Biochemist: The target is a bacterial Rieske domain-containing protein.

Its sequence is: MYNLKSMNIEATEKIIKKDKEERDITWEFLATVDELKKKGQLTKWIKDHDILLYEYEGEIKAISNVCRHFGGPVGFHKAKNGVFTCLWHNWQFSCKDGSCITHPSLPLRQYDLKIIDGKIYINLLG

The starting minibinder is: SRMLELLREILEEVKGDPEYREVAREIRRIIRKVERGELEEEEMRRLIRMMGREFKSPELHRLTARLAHAFYIEYLLQ

Structure prediction before any mutation:
Amino acid sequence: MYNLKSMNIEATEKIIKKDKEERDITWEFLATVDELKKKGQLTKWIKDHDILLYEYEGEIKAISNVCRHFGGPVGFHKAKNGVFTCLWHNWQFSCKDGSCITHPSLPLRQYDLKIIDGKIYINLLG
Amino acid sequence: SRMLELLREILEEVKGDPEYREVAREIRRIIRKVERGELEEEEMRRLIRMMGREFKSPELHRLTARLAHAFYIEYLLQ
Repeated sequence: MYNLKSMNIEATEKIIKKDKEERDITWEFLATVDELKKKGQLTKWIKDHDILLYEYEGEIKAISNVCRHFGGPVGFHKAKNGVFTCLWHNWQFSCKDGSCITHPSLPLRQYDLKIIDGKIYINLLG
Repeated sequence: SRMLELLREILEEVKGDPEYREVAREIRRIIRKVERGELEEEEMRRLIRMMGREFKSPELHRLTARLAHAFYIEYLLQ
């Protein structure tokens, strides 16, 4: 019987540590708070996500900028009365939570954010 | 067809612009498929989403919105 007891345990531990570090780096830099304040709202393309970044009721929030209708730009114009209106066919989405006023079963994805030293980071994984 | 006219109009606006080289290539491919009667729904939806993602001007977006509407009328309502 051949036994591979001498396999490198250190290599196994390195793989486990790398996996934990990759989870910790899920936060991607998106924008600065100063940039958002200057423009009022922003759209950013990052790692295949089209992000609409804005401030609502004192909170900085991010939702998908991709309309659930045909993929039009939800945040091309500034929100009015707490509502984004897609440029293409006027589907409307709540700033509060991305819910679709026009078609309630088709909300926009909301993204988790964290703010550190005036920098806004986004979690694109979940 | 109106869809084909809009595809050609959008192509004219973006051809020769390095920023839009990939989208122009895809528009040409889709035009050929429309002309052959070989267009699939998913192909047009993918192109329209690419346009929505990449176009930077309100004019290009207005053309794209018209294209999406023409596609709905001419292809999806059959």

Structural biologist: The structures and their effects on binding are all computed estimates, untested by experiment.

Biochemist: What does R53P in the binder do to binding?

Structural biologist: It reduces predicted binding relative to the start, our baseline. Proline may disturb helix 3, where Arg53 sits, but neither design has a reliable placement on the target, so contacts can't explain the result.

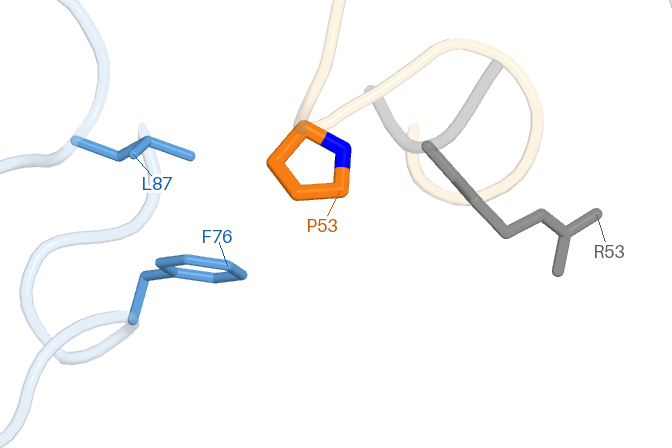
R53P near target Phe76 and Leu87, with the old binder laid onto the new pose, the old side chain gray, the new one orange and target residues blue. These views use one predicted model apiece and draw its polar contacts as dashes; the text follows the consensus of the predictions, so the two can differ.

Biochemist: Is the A68D variant tighter or looser than the baseline?

Structural biologist: Looser, as modelled. A small nonpolar side chain in helix 4 becomes a charged one, but the binding position is uncertain both before and after.

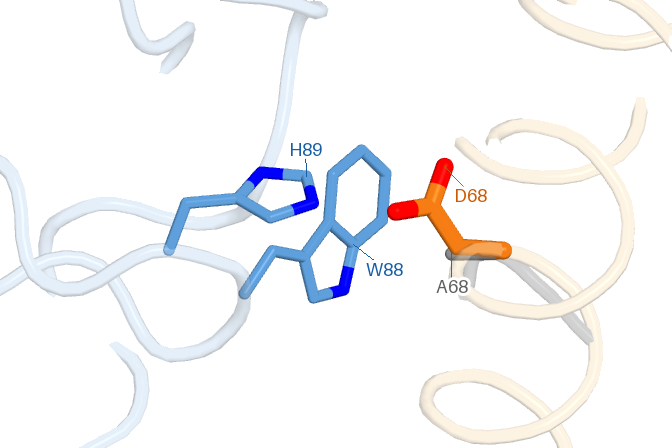
A68D near target Trp88 and His89, with the old binder laid onto the new pose.

Biochemist: Any binding benefit from R53E?

Structural biologist: None, it's a predicted liability, again without a dependable pose. Since proline and glutamate both fare worse, the binder's Arg53 may itself offer something useful.

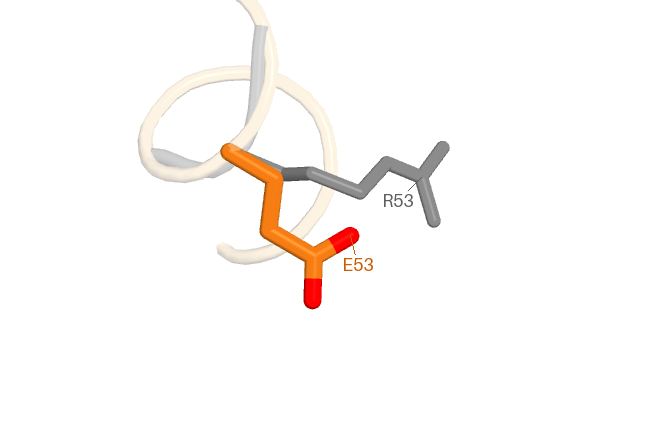
R53E, with the old binder laid onto the new pose and no target residue close enough to draw.

Biochemist: What is the consequence of P58L together with Y72E?

Structural biologist: Greatly enhanced predicted binding, so both changes enter the baseline. The binder now has a well-defined placement, with Leu58 against target Phe76 and Leu87, and Glu72 against target Phe70. Both sit in helix 4. Leucine plausibly suits that hydrophobic patch, while glutamate can lay its methylene groups against a ring, but neither change is tested alone.

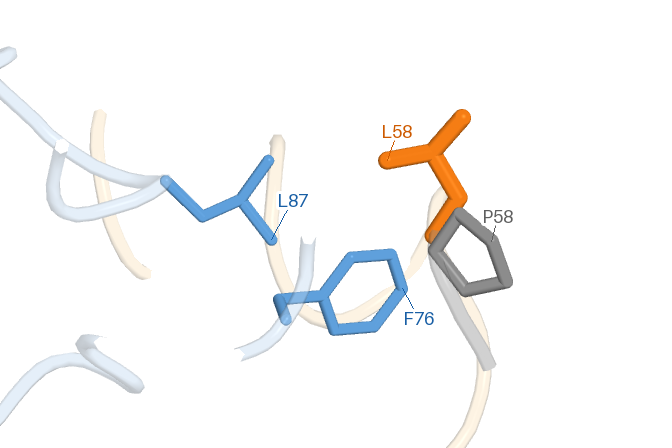
P58L beside target Phe76 and Leu87.

Biochemist: Against that new baseline, is F71I tighter or looser?

Structural biologist: Much looser in the prediction. The binder's Phe71, in helix 4, rests against target Phe70, and with isoleucine the complex is no longer clearly defined. A branched aliphatic group may be a poor substitute for contact between two rings.

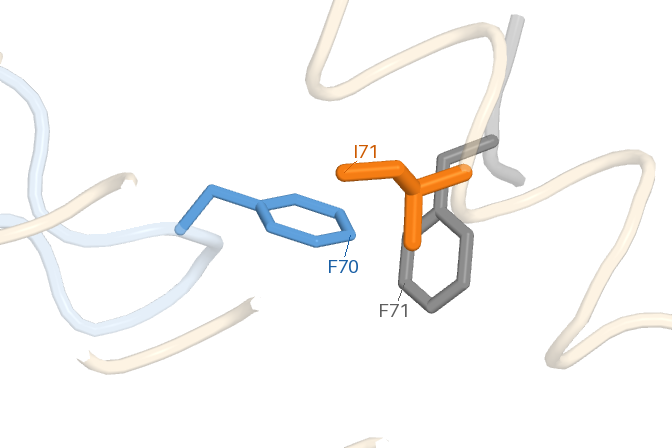
F71I beside target Phe70.

Biochemist: Any benefit from F71V?

Structural biologist: None, it's a large predicted liability. Valine still touches target Phe70, and binder Arg45 gains contact with that ring, but binder Leu58 loses target Phe76. Taken with isoleucine, this suggests that position 71 needs the size or shape of phenylalanine.

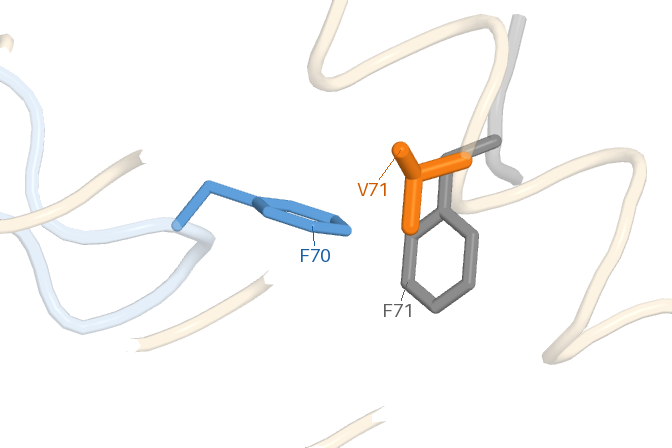
F71V beside target Phe70.

Biochemist: How does A65Y affect binding?

Structural biologist: Predicted binding falls sharply. The binder's Ala65, in helix 4, lies against target Trp88 while its backbone hydrogen-bonds to target His89. The tyrosine variant can't be placed reliably, probably because such a close approach leaves no room for a ring.

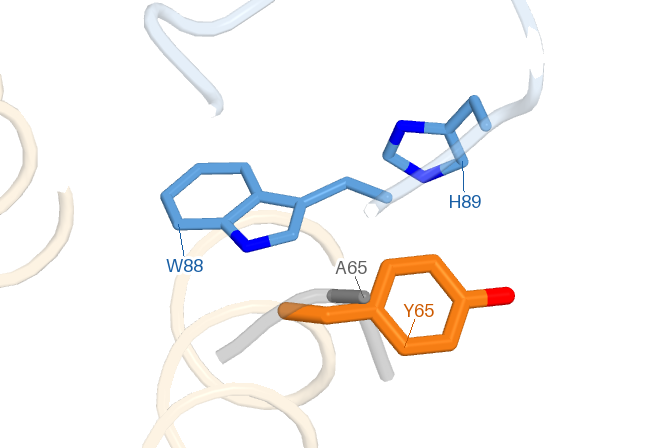
A65Y beside target Trp88 and His89.

Biochemist: Does I48F make a tighter or a looser binder?

Structural biologist: A tighter one by prediction, and it joins the baseline. Like the isoleucine it replaces in helix 3, Phe48 contacts target Phe70 and Trp88, but its broad ring may fit those aromatics better. The binder's Arg45 also gains contact with target Phe70 and a hydrogen bond to the backbone of target His69.

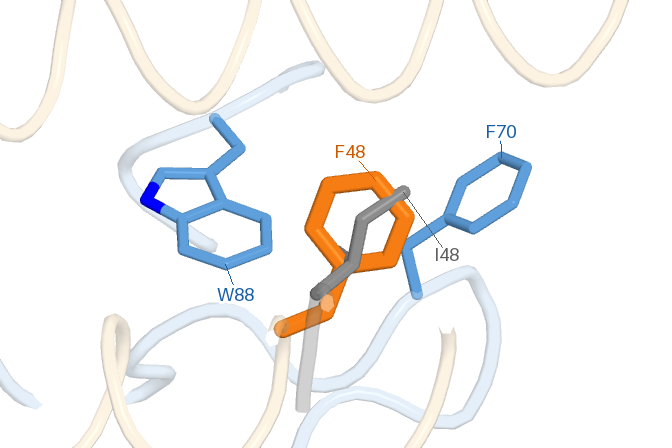
I48F beside target Phe70 and Trp88.

Biochemist: Is anything gained with G52N?

Structural biologist: No, it carries a heavy predicted cost. The binder's Gly52, in helix 3, only grazes target Gly71, Pro73 and Trp88. Asparagine hydrogen-bonds to the backbone of that Gly71 and presses against target Gly72, Pro73 and Trp88, but binder Arg49 loses target Val66. The added side chain may crowd a spot where the helix needs to lie close.

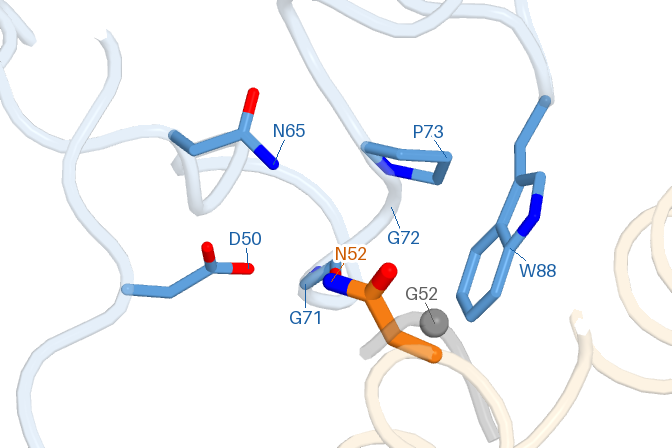
G52N among target residues including Gly71, Gly72, Pro73 and Trp88.

Biochemist: What is the effect of E72W?

Structural biologist: Strongly reduced binding, as computed. The binder's Glu72 lies against target Phe70, whereas tryptophan leaves the pose uncertain. It shares that uncertainty with the designs carrying tyrosine here, so a bulky aromatic may not suit this position.

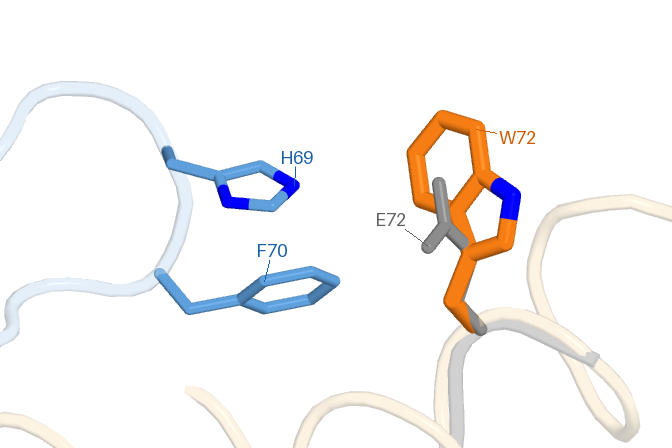
E72W laid onto the baseline pose, near target His69 and Phe70.

Biochemist: Is the variant with H61E and A68M tighter or looser?

Structural biologist: It's predicted to be far looser, with no trustworthy placement. In the baseline's helix 4, His61 contacts target Pro73, Phe76 and Leu87 and hydrogen-bonds to target Trp88, while Ala68 touches target Phe70. Glutamate could bury a charge among nonpolar groups, and methionine could crowd the Phe70 ring, but their effects can't be separated.

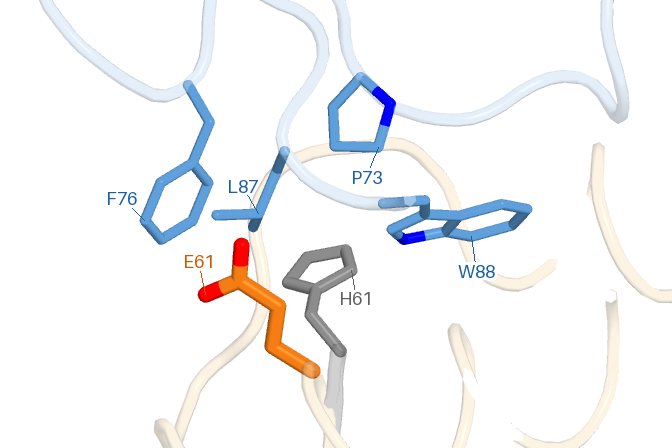
H61E laid onto the baseline pose, near target Pro73, Phe76, Leu87 and Trp88.

Biochemist: Any benefit from R45Q with F71I?

Structural biologist: None, the expected loss is large. The binder's Arg45, in helix 3, and Phe71 both touch target Phe70, and the arginine bonds to the backbone of target His69. Neither replacement holds a steady contact, the binder shifts, and its Arg49 leaves target Val66. F71I already fares badly alone, so glutamine's share is unclear.

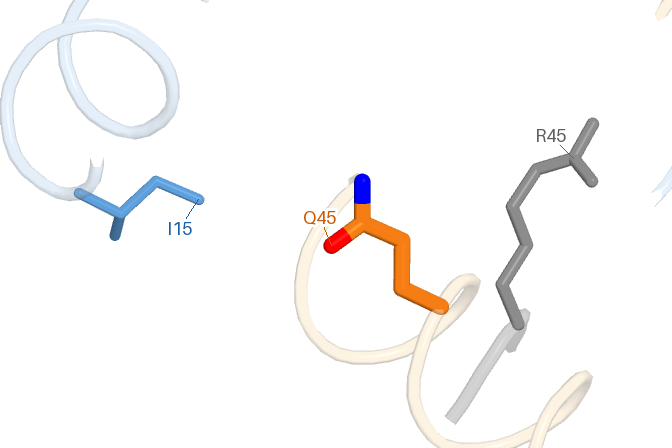
R45Q near target Ile15, with the old binder laid onto the new pose.

Biochemist: What follows from pairing R45A with L76F?

Structural biologist: Much weaker modelled binding, and an unresolved pose. The binder's Arg45 and Leu76, the latter in helix 4, both contact target Phe70. Alanine can't supply arginine's reach or side-chain hydrogen bonding, and phenylalanine may fit poorly in leucine's place. Either or both could be responsible.

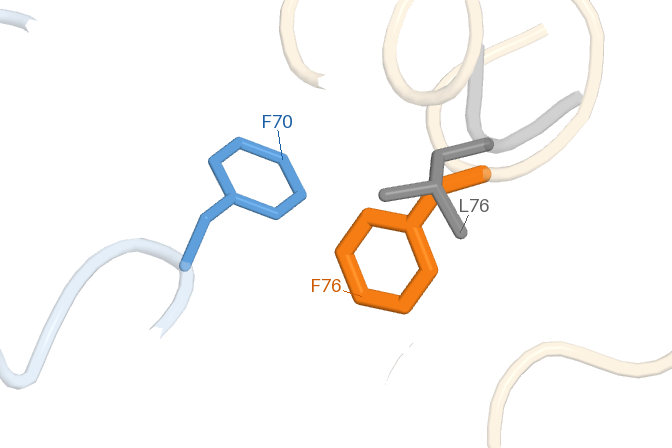
L76F laid onto the baseline pose, near target Phe70.

Biochemist: Tighter or looser with A68L and F71L?

Structural biologist: Far looser, the prediction says. The binder's Ala68 and Phe71 both meet target Phe70, and the double leucine variant has no convincing placement. Adding bulk at one position while removing a ring at the other may spoil the fit, even though both stay hydrophobic.

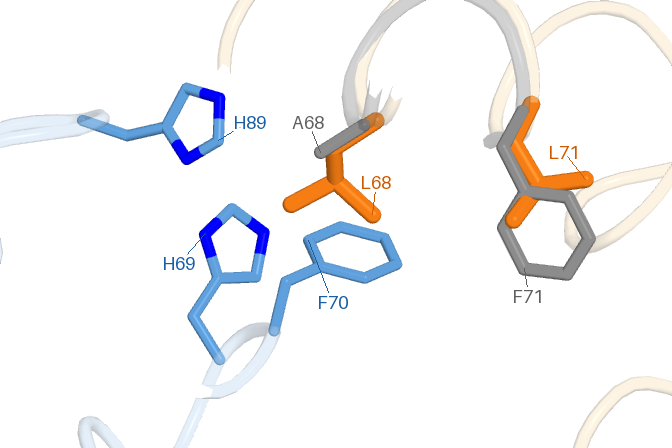
A68L and F71L laid onto the baseline pose, near target His69, Phe70 and His89.

Biochemist: Does R45G with A68R bring any benefit?

Structural biologist: No, it's a major predicted liability, and the pose becomes unreliable. Glycine removes the side chain that reaches target His69 and Phe70, while arginine puts a long, charged group where alanine meets that same Phe70. This fits a need for a small residue at binder position 68, without isolating it.

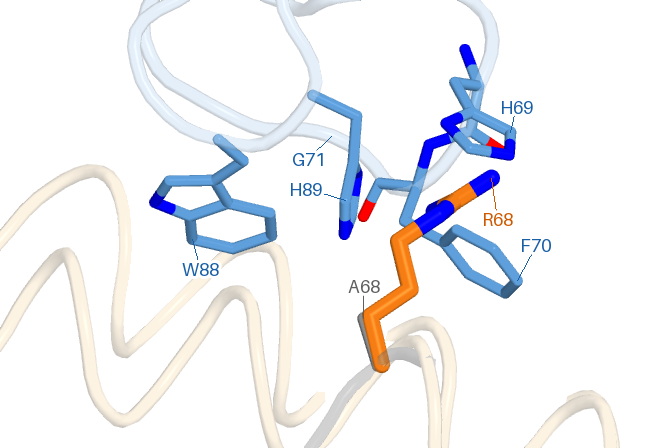
A68R laid onto the baseline pose, near target His69, Phe70, Gly71, Trp88 and His89.

Biochemist: How does binding respond to R49G?

Structural biologist: It's predicted to drop steeply. The binder's Arg49 leans on target Val66, and with glycine no clear binding position emerges. Losing that packing may matter, and glycine's flexibility could also unsettle helix 3.

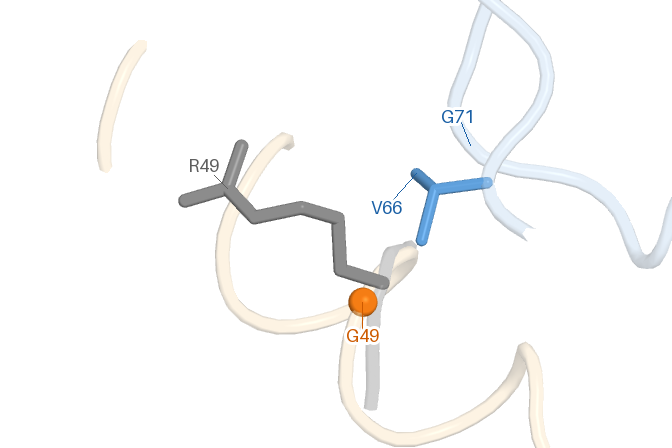
R49G laid onto the baseline pose, near target Val66 and Gly71.

Biochemist: Is the binder tighter or looser with H69D?

Structural biologist: Tighter, as modelled, and the change is kept. The binder's own His69, in helix 4, only brushes target His89, whereas Asp69 forms a hydrogen bond with it. A short carboxylate is a good acceptor for a histidine NH, which plausibly explains the gain.

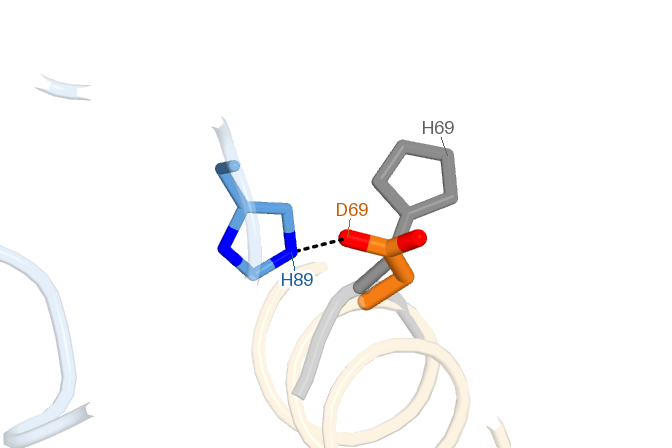
H69D beside target His89.

Biochemist: Which design comes out best overall?

Structural biologist: The one carrying I48F, P58L, H69D and Y72E. It has a confidently modelled interface and is predicted to bind far better than the start.

Its sequence is: SRMLELLREILEEVKGDPEYREVAREIRRIIRKVERGELEEEEMRRLFRMMGREFKSLELHRLTARLADAFEIEYLLQ

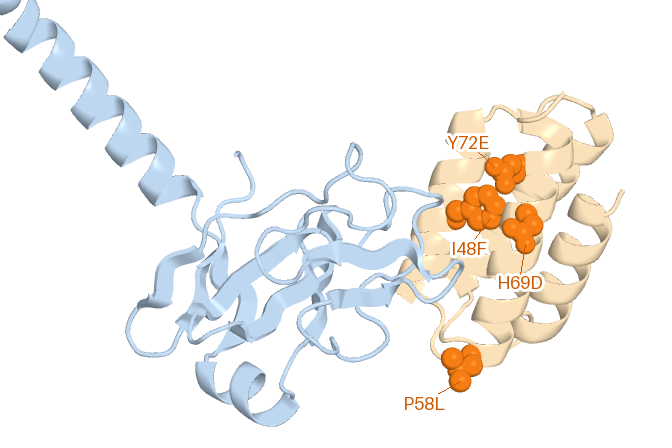
The whole final complex, with the target pale blue, the binder pale orange and the side chains that differ from the start as orange spheres.

Biochemist: So what does this target want from a binder?

Structural biologist: The predictions favor two helices fitted closely against the target's aromatic loop residues. Target Phe70 is surrounded by binder Arg45, Phe48, Ala68, Phe71, Glu72 and Leu76, with phenylalanine preferred over the aliphatic residues tried at 48 and 71. Target Trp88 meets binder Phe48, His61, Thr64 and Ala65, while target Phe76 and Leu87 take the binder's nonpolar Leu58 and the ring of His61.

Around that core, they favor a hydrogen-bond acceptor at binder position 69 for target His89. They also favor keeping the binder's long arginines: Arg45 for the backbone of target His69, Arg49 for target Val66, and Arg53, which in the final complex lies against the target's strand residues Trp45 and Asp50.

They argue against enlarging binder Gly52 or Ala65, and probably Ala68, and against tryptophan at 72. Replacing binder Arg45, His61 or Leu76 also looks risky, though that evidence comes only from paired changes. Where the helices already lie close to the target, the predictions favor keeping side chains small, even when a larger one offers an extra hydrogen bond.